# Side-chain changes in a minibinder against Ribonuclease 3

The binder covers a patch of Ribonuclease 3 where the exposed edge of a β-sheet runs alongside a helix. It is an 87-residue minibinder, and it meets that surface mainly with its third strand and first helix. All structures and binding effects described here are computed rather than measured.

Target sequence: MDTQQMLEFENKIKYTFSDKEILFLAFMHSSFANEQKKGKHENNERLEFLGDAVLDMVVSEYMYRMYPQMPEGELTKLRASVVCEGSLAKLARQLEFGKYLFLGKGEETTGGRNRDSILADTFEAVIGAICIDGGMESVTKYILSFMEKEIQQTKDSFKMKDYKTHLQEVIQKTSRYPVKYVIVSETGPDHSKSFVAEVHHINKVLGKGAGKSKKEAEQAAAQNALKKMEE

Starting binder: QPPKIKVELEYKILSKELGEDEDGEYISVSTIAKVKVYEDGKLIKEKEGLVIFYASPSENDSDYVKYILLFYDVKENPDYEYKIKRL

Predicted starting complex, target first:
Amino acid sequence: MDTQQMLEFENKIKYTFSDKEILFLAFMHSSFANEQKKGKHENNERLEFLGDAVLDMVVSEYMYRMYPQMPEGELTKLRASVVCEGSLAKLARQLEFGKYLFLGKGEETTGGRNRDSILADTFEAVIGAICIDGGMESVTKYILSFMEKEIQQTKDSFKMKDYKTHLQEVIQKTSRYPVKYVIVSETGPDHSKSFVAEVHHINKVLGKGAGKSKKEAEQAAAQNALKKMEE
Amino acid sequence: QPPKIKVELEYKILSKELGEDEDGEYISVSTIAKVKVYEDGKLIKEKEGLVIFYASPSENDSDYVKYILLFYDVKENPDYEYKIKRL
Repeated sequence: MDTQQMLEFENKIKYTFSDKEILFLAFMHSSFANEQKKGKHENNERLEFLGDAVLDMVVSEYMYRMYPQMPEGELTKLRASVVCEGSLAKLARQLEFGKYLFLGKGEETTGGRNRDSILADTFEAVIGAICIDGGMESVTKYILSFMEKEIQQTKDSFKMKDYKTHLQEVIQKTSRYPVKYVIVSETGPDHSKSFVAEVHHINKVLGKGAGKSKKEAEQAAAQNALKKMEE
Repeated sequence: QPPKIKVELEYKILSKELGEDEDGEYISVSTIAKVKVYEDGKLIKEKEGLVIFYASPSENDSDYVKYILLFYDVKENPDYEYKIKRL
């Protein structure tokens, strides 16, 4: 990362580092540090450690304040979804973090520059770096600049994932008759069963789905029915 | 001799969505799948369409085949010949 790349990155994230060395450290993967024989802590792992805690706290506080009616279990699920490796790697790709990574030769040649785990860890390391360089106010602003949208979209996706309820609502708009769920197949040993469910309305099969539990198979059947109705 | 069964499956994963319920984490997988079953070279079943299933996060893409086959009422049998293609 040279001076021009650093300015490009700072403009992209809308934060200017007072200590540019901490920014470089955030992009330093252990494979590069080991290859260059850096000191034991001259890599981004400690920044990632801090960034993980900071991210959880900022997202948790935001969700607590914005969703006062949401029970703790739902808050926990929503947080887990938005801070998971896949989510963080997606955000890191949108900001082109891979471009700025310092990787060892082995890691580079095996595709490390686009690896979800490395990108997600680096995303947290940059959070840690901003926290150290600019304090909690600066890092909160950074996190929320992209997490507000991710949290809202994920929350809306969870509502859509209750497909049984959604299908019932859709059918009730045009019919007074309820939908019915039938388990049509069950296979496997008692501790590892698989199920197939159908959802019916007035003797017509609307959808079919499979799953590891009756509840999950029924949700899949409802999801299938809703997808067919969009065609 | 018992009949020789060959199962051909082609499928494309359209989406995977992580979720969680009271029973733990799951992955909702949506696919477009086509299955053909042959008995002694004669086509006896052909099905195609949207197949949706909820799998465990510990299951991998090759494990998804069992849900698709179960969806189409195709028994898993070690004596069957399987030709599986992910698009």

At the outset, binder I52 and Y54 pair through their backbones with target A210, while their side chains lie against the target helix that runs through E216, A220 and Q223. Binder Y67, L70 and F71 rest on the neighbouring sheet. Each variant is built on the best design so far, the working design, and compared with it.

1. Y54W produces much tighter predicted binding than the starting design. The tryptophan keeps the tyrosine's packing on target E216, Q219 and A220 and its hydrogen bonds to Q223 and A210. It also reaches target Y163 and adds a backbone hydrogen bond to K212. The larger ring probably covers this surface more completely, and the change is carried forward.

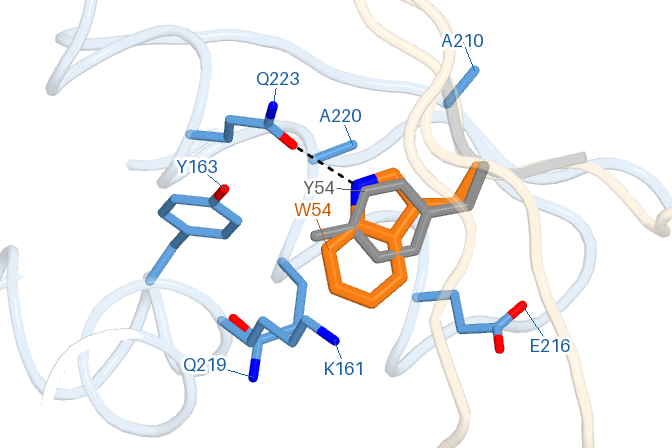
Y54W beside target Y163, A210, E216 and Q223, with the old side chain gray, the new one orange and the target's residues blue. Here and below, any dashes link polar atoms that lie close in one sampled model; the discussion ignores those that don't recur across predictions.

2. For S56L/F71M, the predicted binding is about unchanged. Loop residue 56 still leans on target K212, while the flexible methionine in the helix adds target V196 and A210 to its contacts with K208 and G209. Binder E59 gains a salt bridge to K212, but W54 loses its backbone bond there, and Y67 and L70 slip off target S194. Gains and losses may cancel, and neither change is kept.

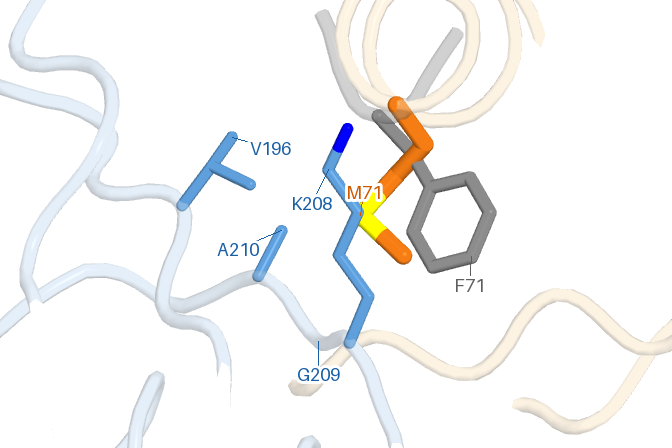
F71M with target V196, K208, G209 and A210.

3. The calculation places E20Y level with the working design. The glutamate, on the first strand, has no lasting contact, whereas the tyrosine lies against target F158 and bonds through its backbone to K161. W54 again loses its bond to target K212. The new peripheral contacts bring no net benefit, so E20 stays.

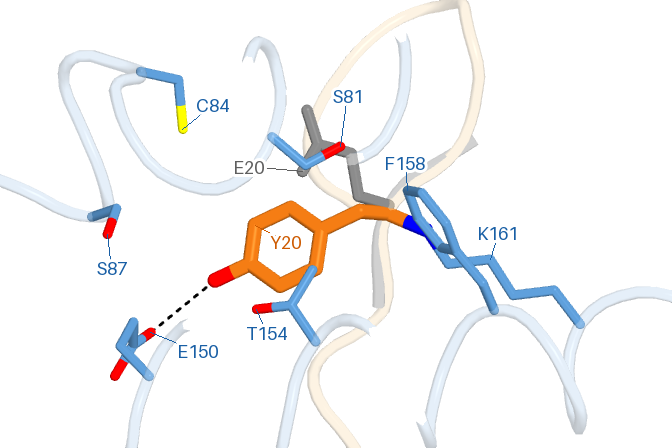
E20Y near target F158 and K161, with the old binder overlaid on the new pose.

4. With W54Y/Y67A in place, the binder is predicted to fall far short of the working design. No reliable bound arrangement emerges. The pair removes the tryptophan that reaches target Y163 and the helix ring that covers target S194, A210 and G211. Undoing the first variant's gain should be costly in itself, so the alanine's share is uncertain.

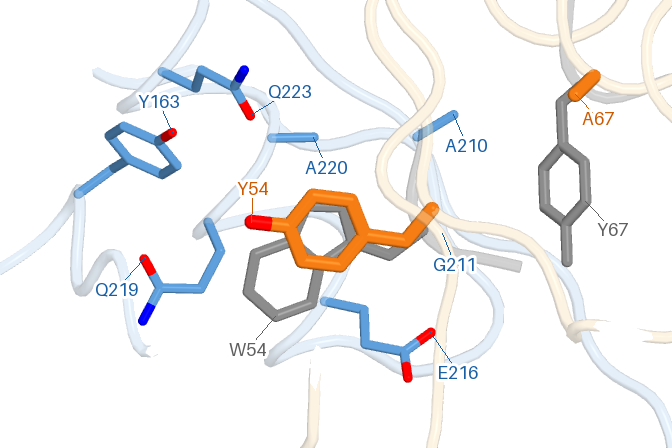
W54Y/Y67A with target Y163, A210, G211, E216 and Q223.

5. Think of L50F as a neutral change for predicted binding. On the third strand, leucine lies against target K227 and makes a backbone hydrogen bond to N224. Phenylalanine keeps only the lysine contact, and its extra bulk seems to offer nothing, so L50 remains.

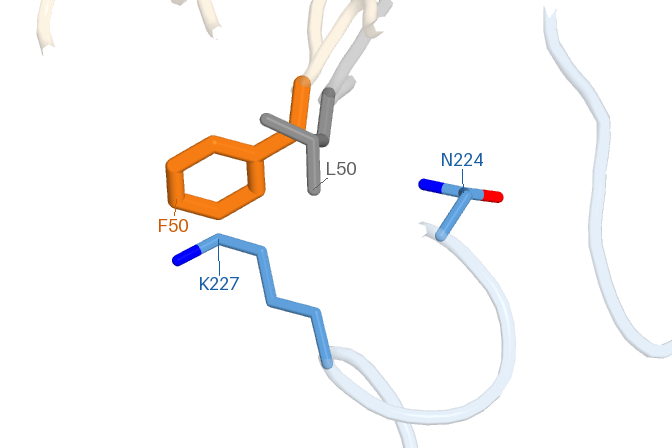
L50F beside target N224 and K227.

6. With Y26W in place, predicted binding stays level. Both rings, projecting from the second strand, only graze target K161, K212 and E216. A salt bridge appears between binder D21 and target K215 without improving the result, and the change is dropped.

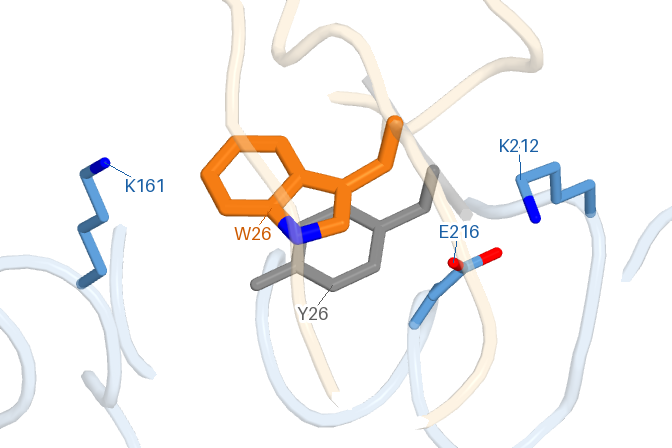
Y26W near target K161, K212 and E216.

7. Y67E/F71W produces much looser predicted binding. The model no longer settles on a convincing complex. Glutamate puts a charge where tyrosine covered target A210 and G211, and tryptophan adds bulk against K208 and G209. Either could disturb the helix's fit on the sheet, and this variant cannot separate them.

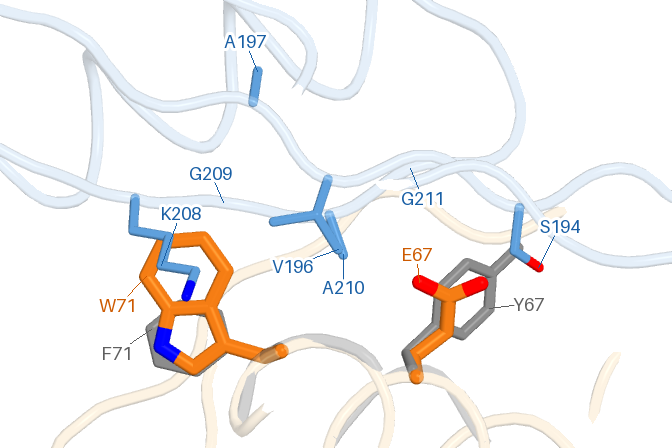
Y67E/F71W overlaid on the earlier pose, with target S194, K208, G209, A210 and G211.

8. For L50V, the prediction is essentially unchanged. The shorter valine gives up leucine's backbone bond to target N224 and its packing on K227, and now just brushes both. Neither contact appears essential, but with nothing gained, leucine stays.

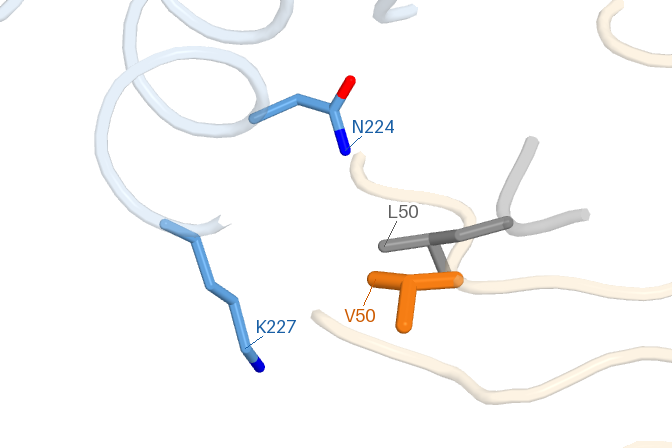
L50V beside target N224 and K227.

9. The calculation places F71V above the working design. Valine keeps the phenylalanine's backbone hydrogen bond to target K208 and its packing on K208 and G209. Elsewhere, W54 loses its bond to target K212, and Y67 and L70 lose their packing on S194. The contacts do not explain the gain, though a compact side chain may sit more easily over the glycine. V71 joins the working design.

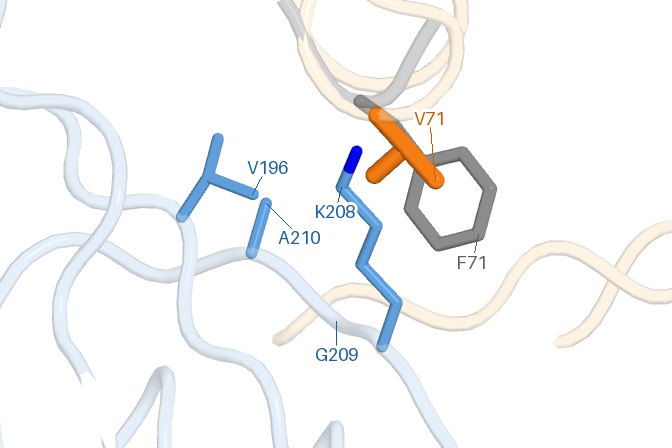
F71V with target V196, K208, G209 and A210.

10. With L70R in place, the binder is expected to underperform the working design badly. It has no dependable placement on the target. The leucine only skims target S185, T187, S194 and V196, so light contact does not mean a position is free to change. A long, charged side chain may be hard to accommodate between the binder's helix and these uncharged residues.

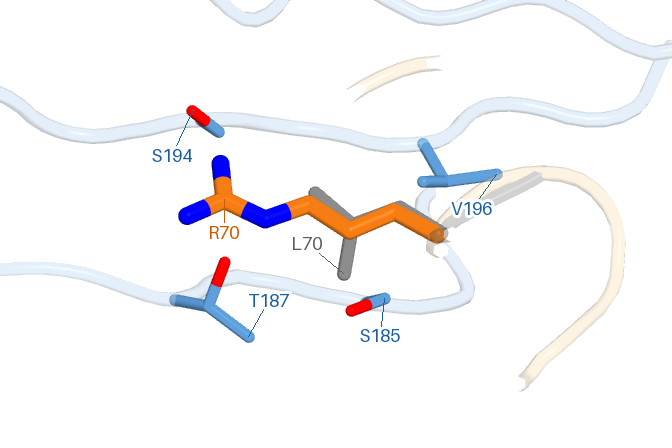
L70R overlaid on the earlier pose, with target S185, T187, S194 and V196.

11. Think of A55L/S56L as a large downgrade to predicted binding. Both original residues sit by target K212, alanine marginally and serine more closely, and the variant yields no trustworthy complex. S56L was tolerated alongside F71M, so suspicion falls on A55L, which may crowd the end of the pairing strand.

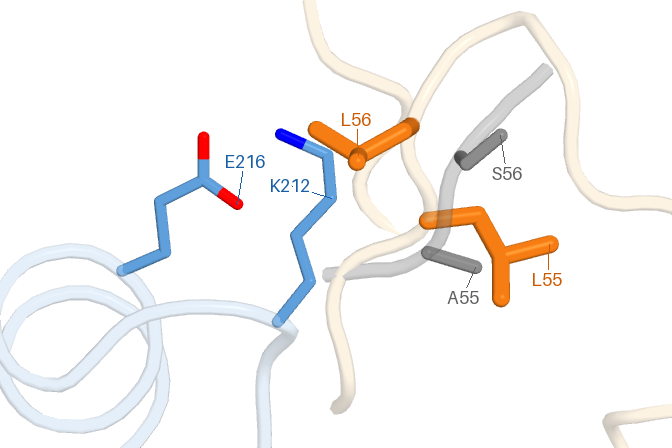
A55L/S56L overlaid on the earlier pose, with target K212 and E216.

12. With E17L/E25D in place, predicted binding falls sharply. The model cannot place the binder with confidence. E17, on the first strand, has only glancing contact with target K161, Y163 and Q223, and E25, on the second, with K212. Removing one acid and shortening another near lysines could weaken electrostatic attraction, but such faint contacts hardly explain so large a loss.

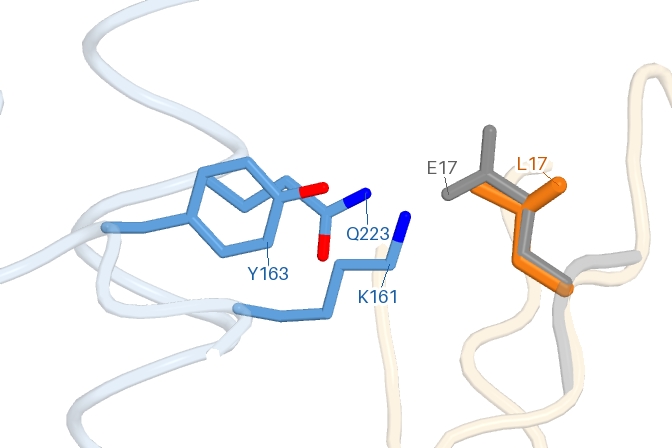
E17L overlaid on the earlier pose, with target K161, Y163 and Q223.

13. E20F/I52Y produces far looser predicted binding. F20 loses the glutamate's faint contact with target K159. Y52 keeps the backbone pairing with target A210 and the packing on A220, Q223 and N224, and extends to K227. W54 regains its bond to target K212, while L50 loses its bond to N224. Since an aromatic residue was tolerated at 20 earlier, the likelier cause is a ring too bulky for the isoleucine's site.

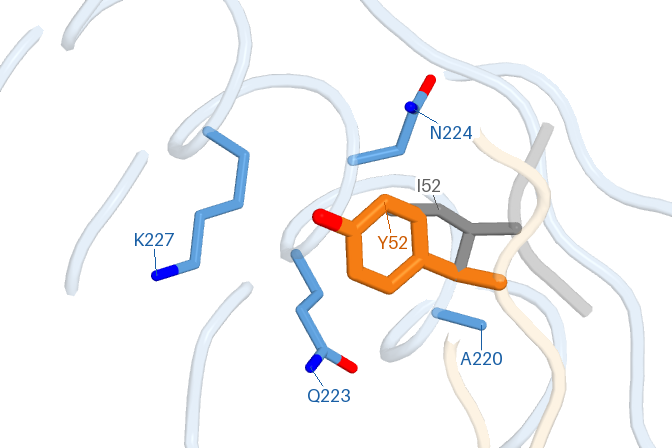
I52Y against target A220, Q223, N224 and K227.

14. For I52Y/W54Y, the predicted binding is greatly weakened. Y52 again reaches target K227, but Y54 lacks the tryptophan's contact with Y163 and its hydrogen bond to Q223. Binder D21 and D23 also lose contacts around target S213 and E216. Both backbone links to A210 survive, suggesting that strand pairing is not enough without well-fitting side chains.

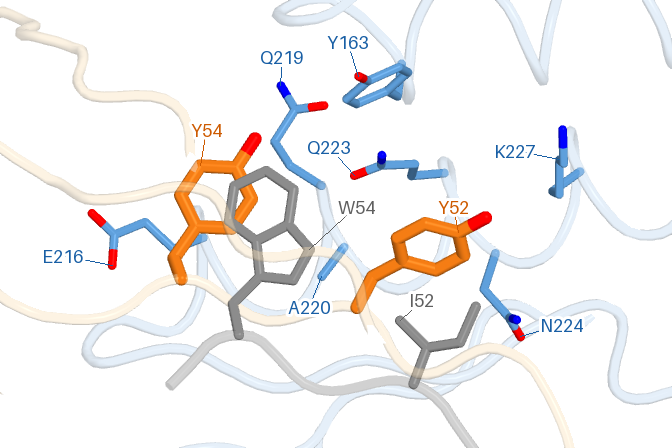
I52Y/W54Y with target Y163, E216, A220, Q223 and K227.

15. The calculation places Y26F/K66R above the working design. F26 remains at the fringe, near target K212 and E216 but no longer K161. In the helix, K66 had no persistent partner, whereas arginine hydrogen-bonds to target S194. That bond is a plausible source of the gain, although neither change is tested alone. Both are carried forward.

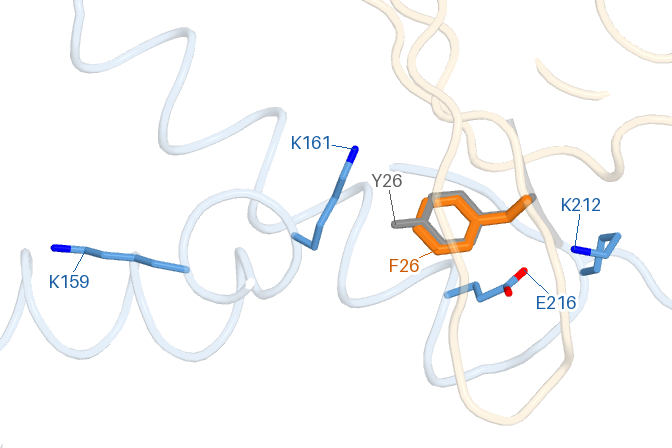
Y26F near target K159, K161, K212 and E216.

16. With L50S in place, the binder is predicted to underperform the working design. Serine keeps the backbone bond to target N224 but loses the packing on K227, and a new contact between binder E22 and target K215 does not compensate. Because valine was tolerated with little target contact, nonpolar character may matter most here, perhaps by supporting the binder's own strand.

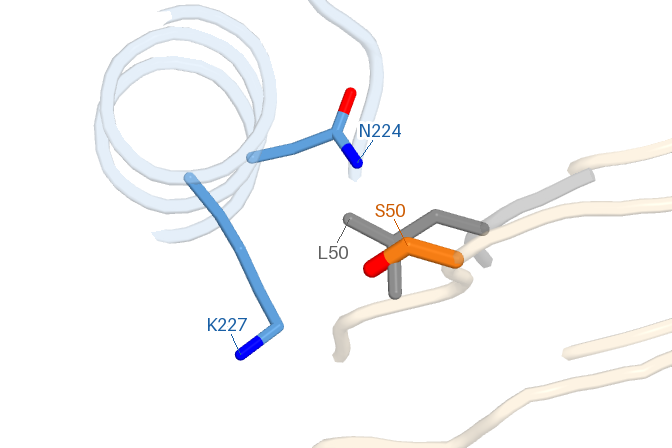
L50S beside target N224 and K227.

17. Think of I52P as a severe downgrade to predicted binding. No credible docked structure results. Isoleucine both pairs with target A210 and packs against A220, Q223 and N224. Proline has no backbone NH and fits poorly in a β-strand, so it probably disrupts both roles.

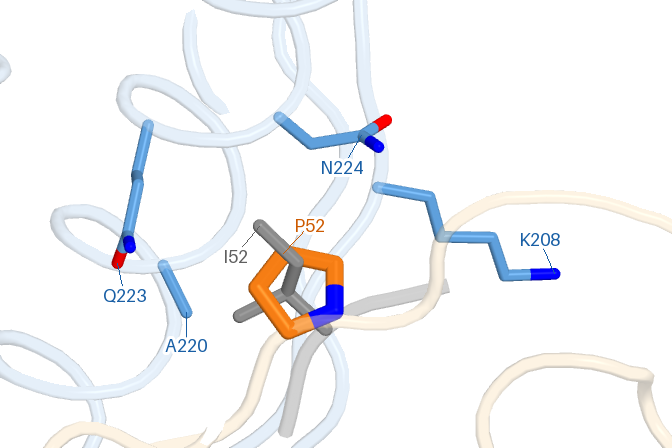
I52P with target K208, A220, Q223 and N224.

18. With W54N in place, predicted binding falls steeply. Asparagine makes backbone bonds to target A210 and K212, stays against E216 and bonds to that residue's backbone. However, it loses Y163, Q219, A220 and Q223. Binder F26 now packs on target E216 and D73 forms a salt bridge with K208, but these additions apparently cannot replace the surface the indole covered.

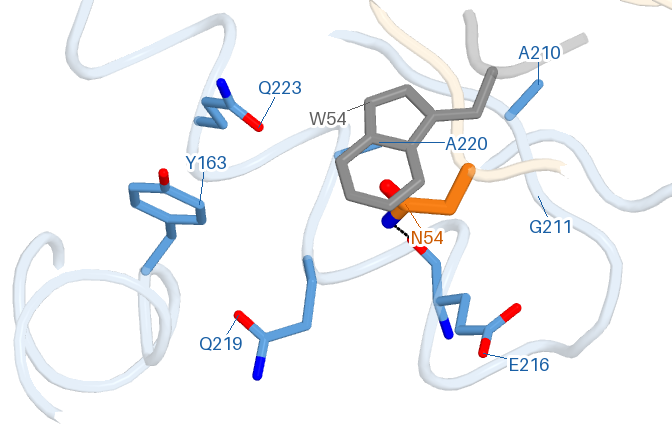
W54N with target Y163, A210, E216, Q219, A220 and Q223.

The best design overall is variant 15, which carries Y26F/Y54W/K66R/F71V. It is predicted to bind far better than the starting design, with a confidently modelled interface.

Final binder: QPPKIKVELEYKILSKELGEDEDGEFISVSTIAKVKVYEDGKLIKEKEGLVIFWASPSENDSDYVRYILLVYDVKENPDYEYKIKRL

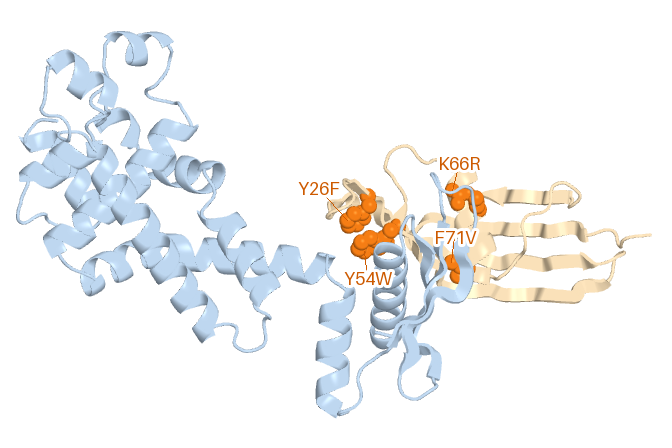
The final complex, with the target pale blue, the binder pale orange and the side chains that differ from the start as orange spheres.

Against this target, the predictions favor a binder strand that pairs with target A210 through positions 52 and 54. Position 54 does best with tryptophan, spanning target Y163, E216, Q219 and A220 and bonding to Q223, where tyrosine and asparagine fall well short. Position 52 suits isoleucine against target A220, Q223 and N224, while position 50 accepts several nonpolar side chains but fares worse with serine.

On the binder's helix, the predictions favor a compact valine at 71 over target K208 and G209, and retaining L70 and Y67, though the latter is only changed in pairs. Arginine at 66, reaching target S194, is favored together with F26. Avoid proline at 52 and arginine at 70. On evidence from paired changes, also be wary of tyrosine at 52, extra bulk at 55 and the combinations Y67E/F71W and E17L/E25D. Larger rings at the rim, at 20 or 26, bring no predicted gain by themselves.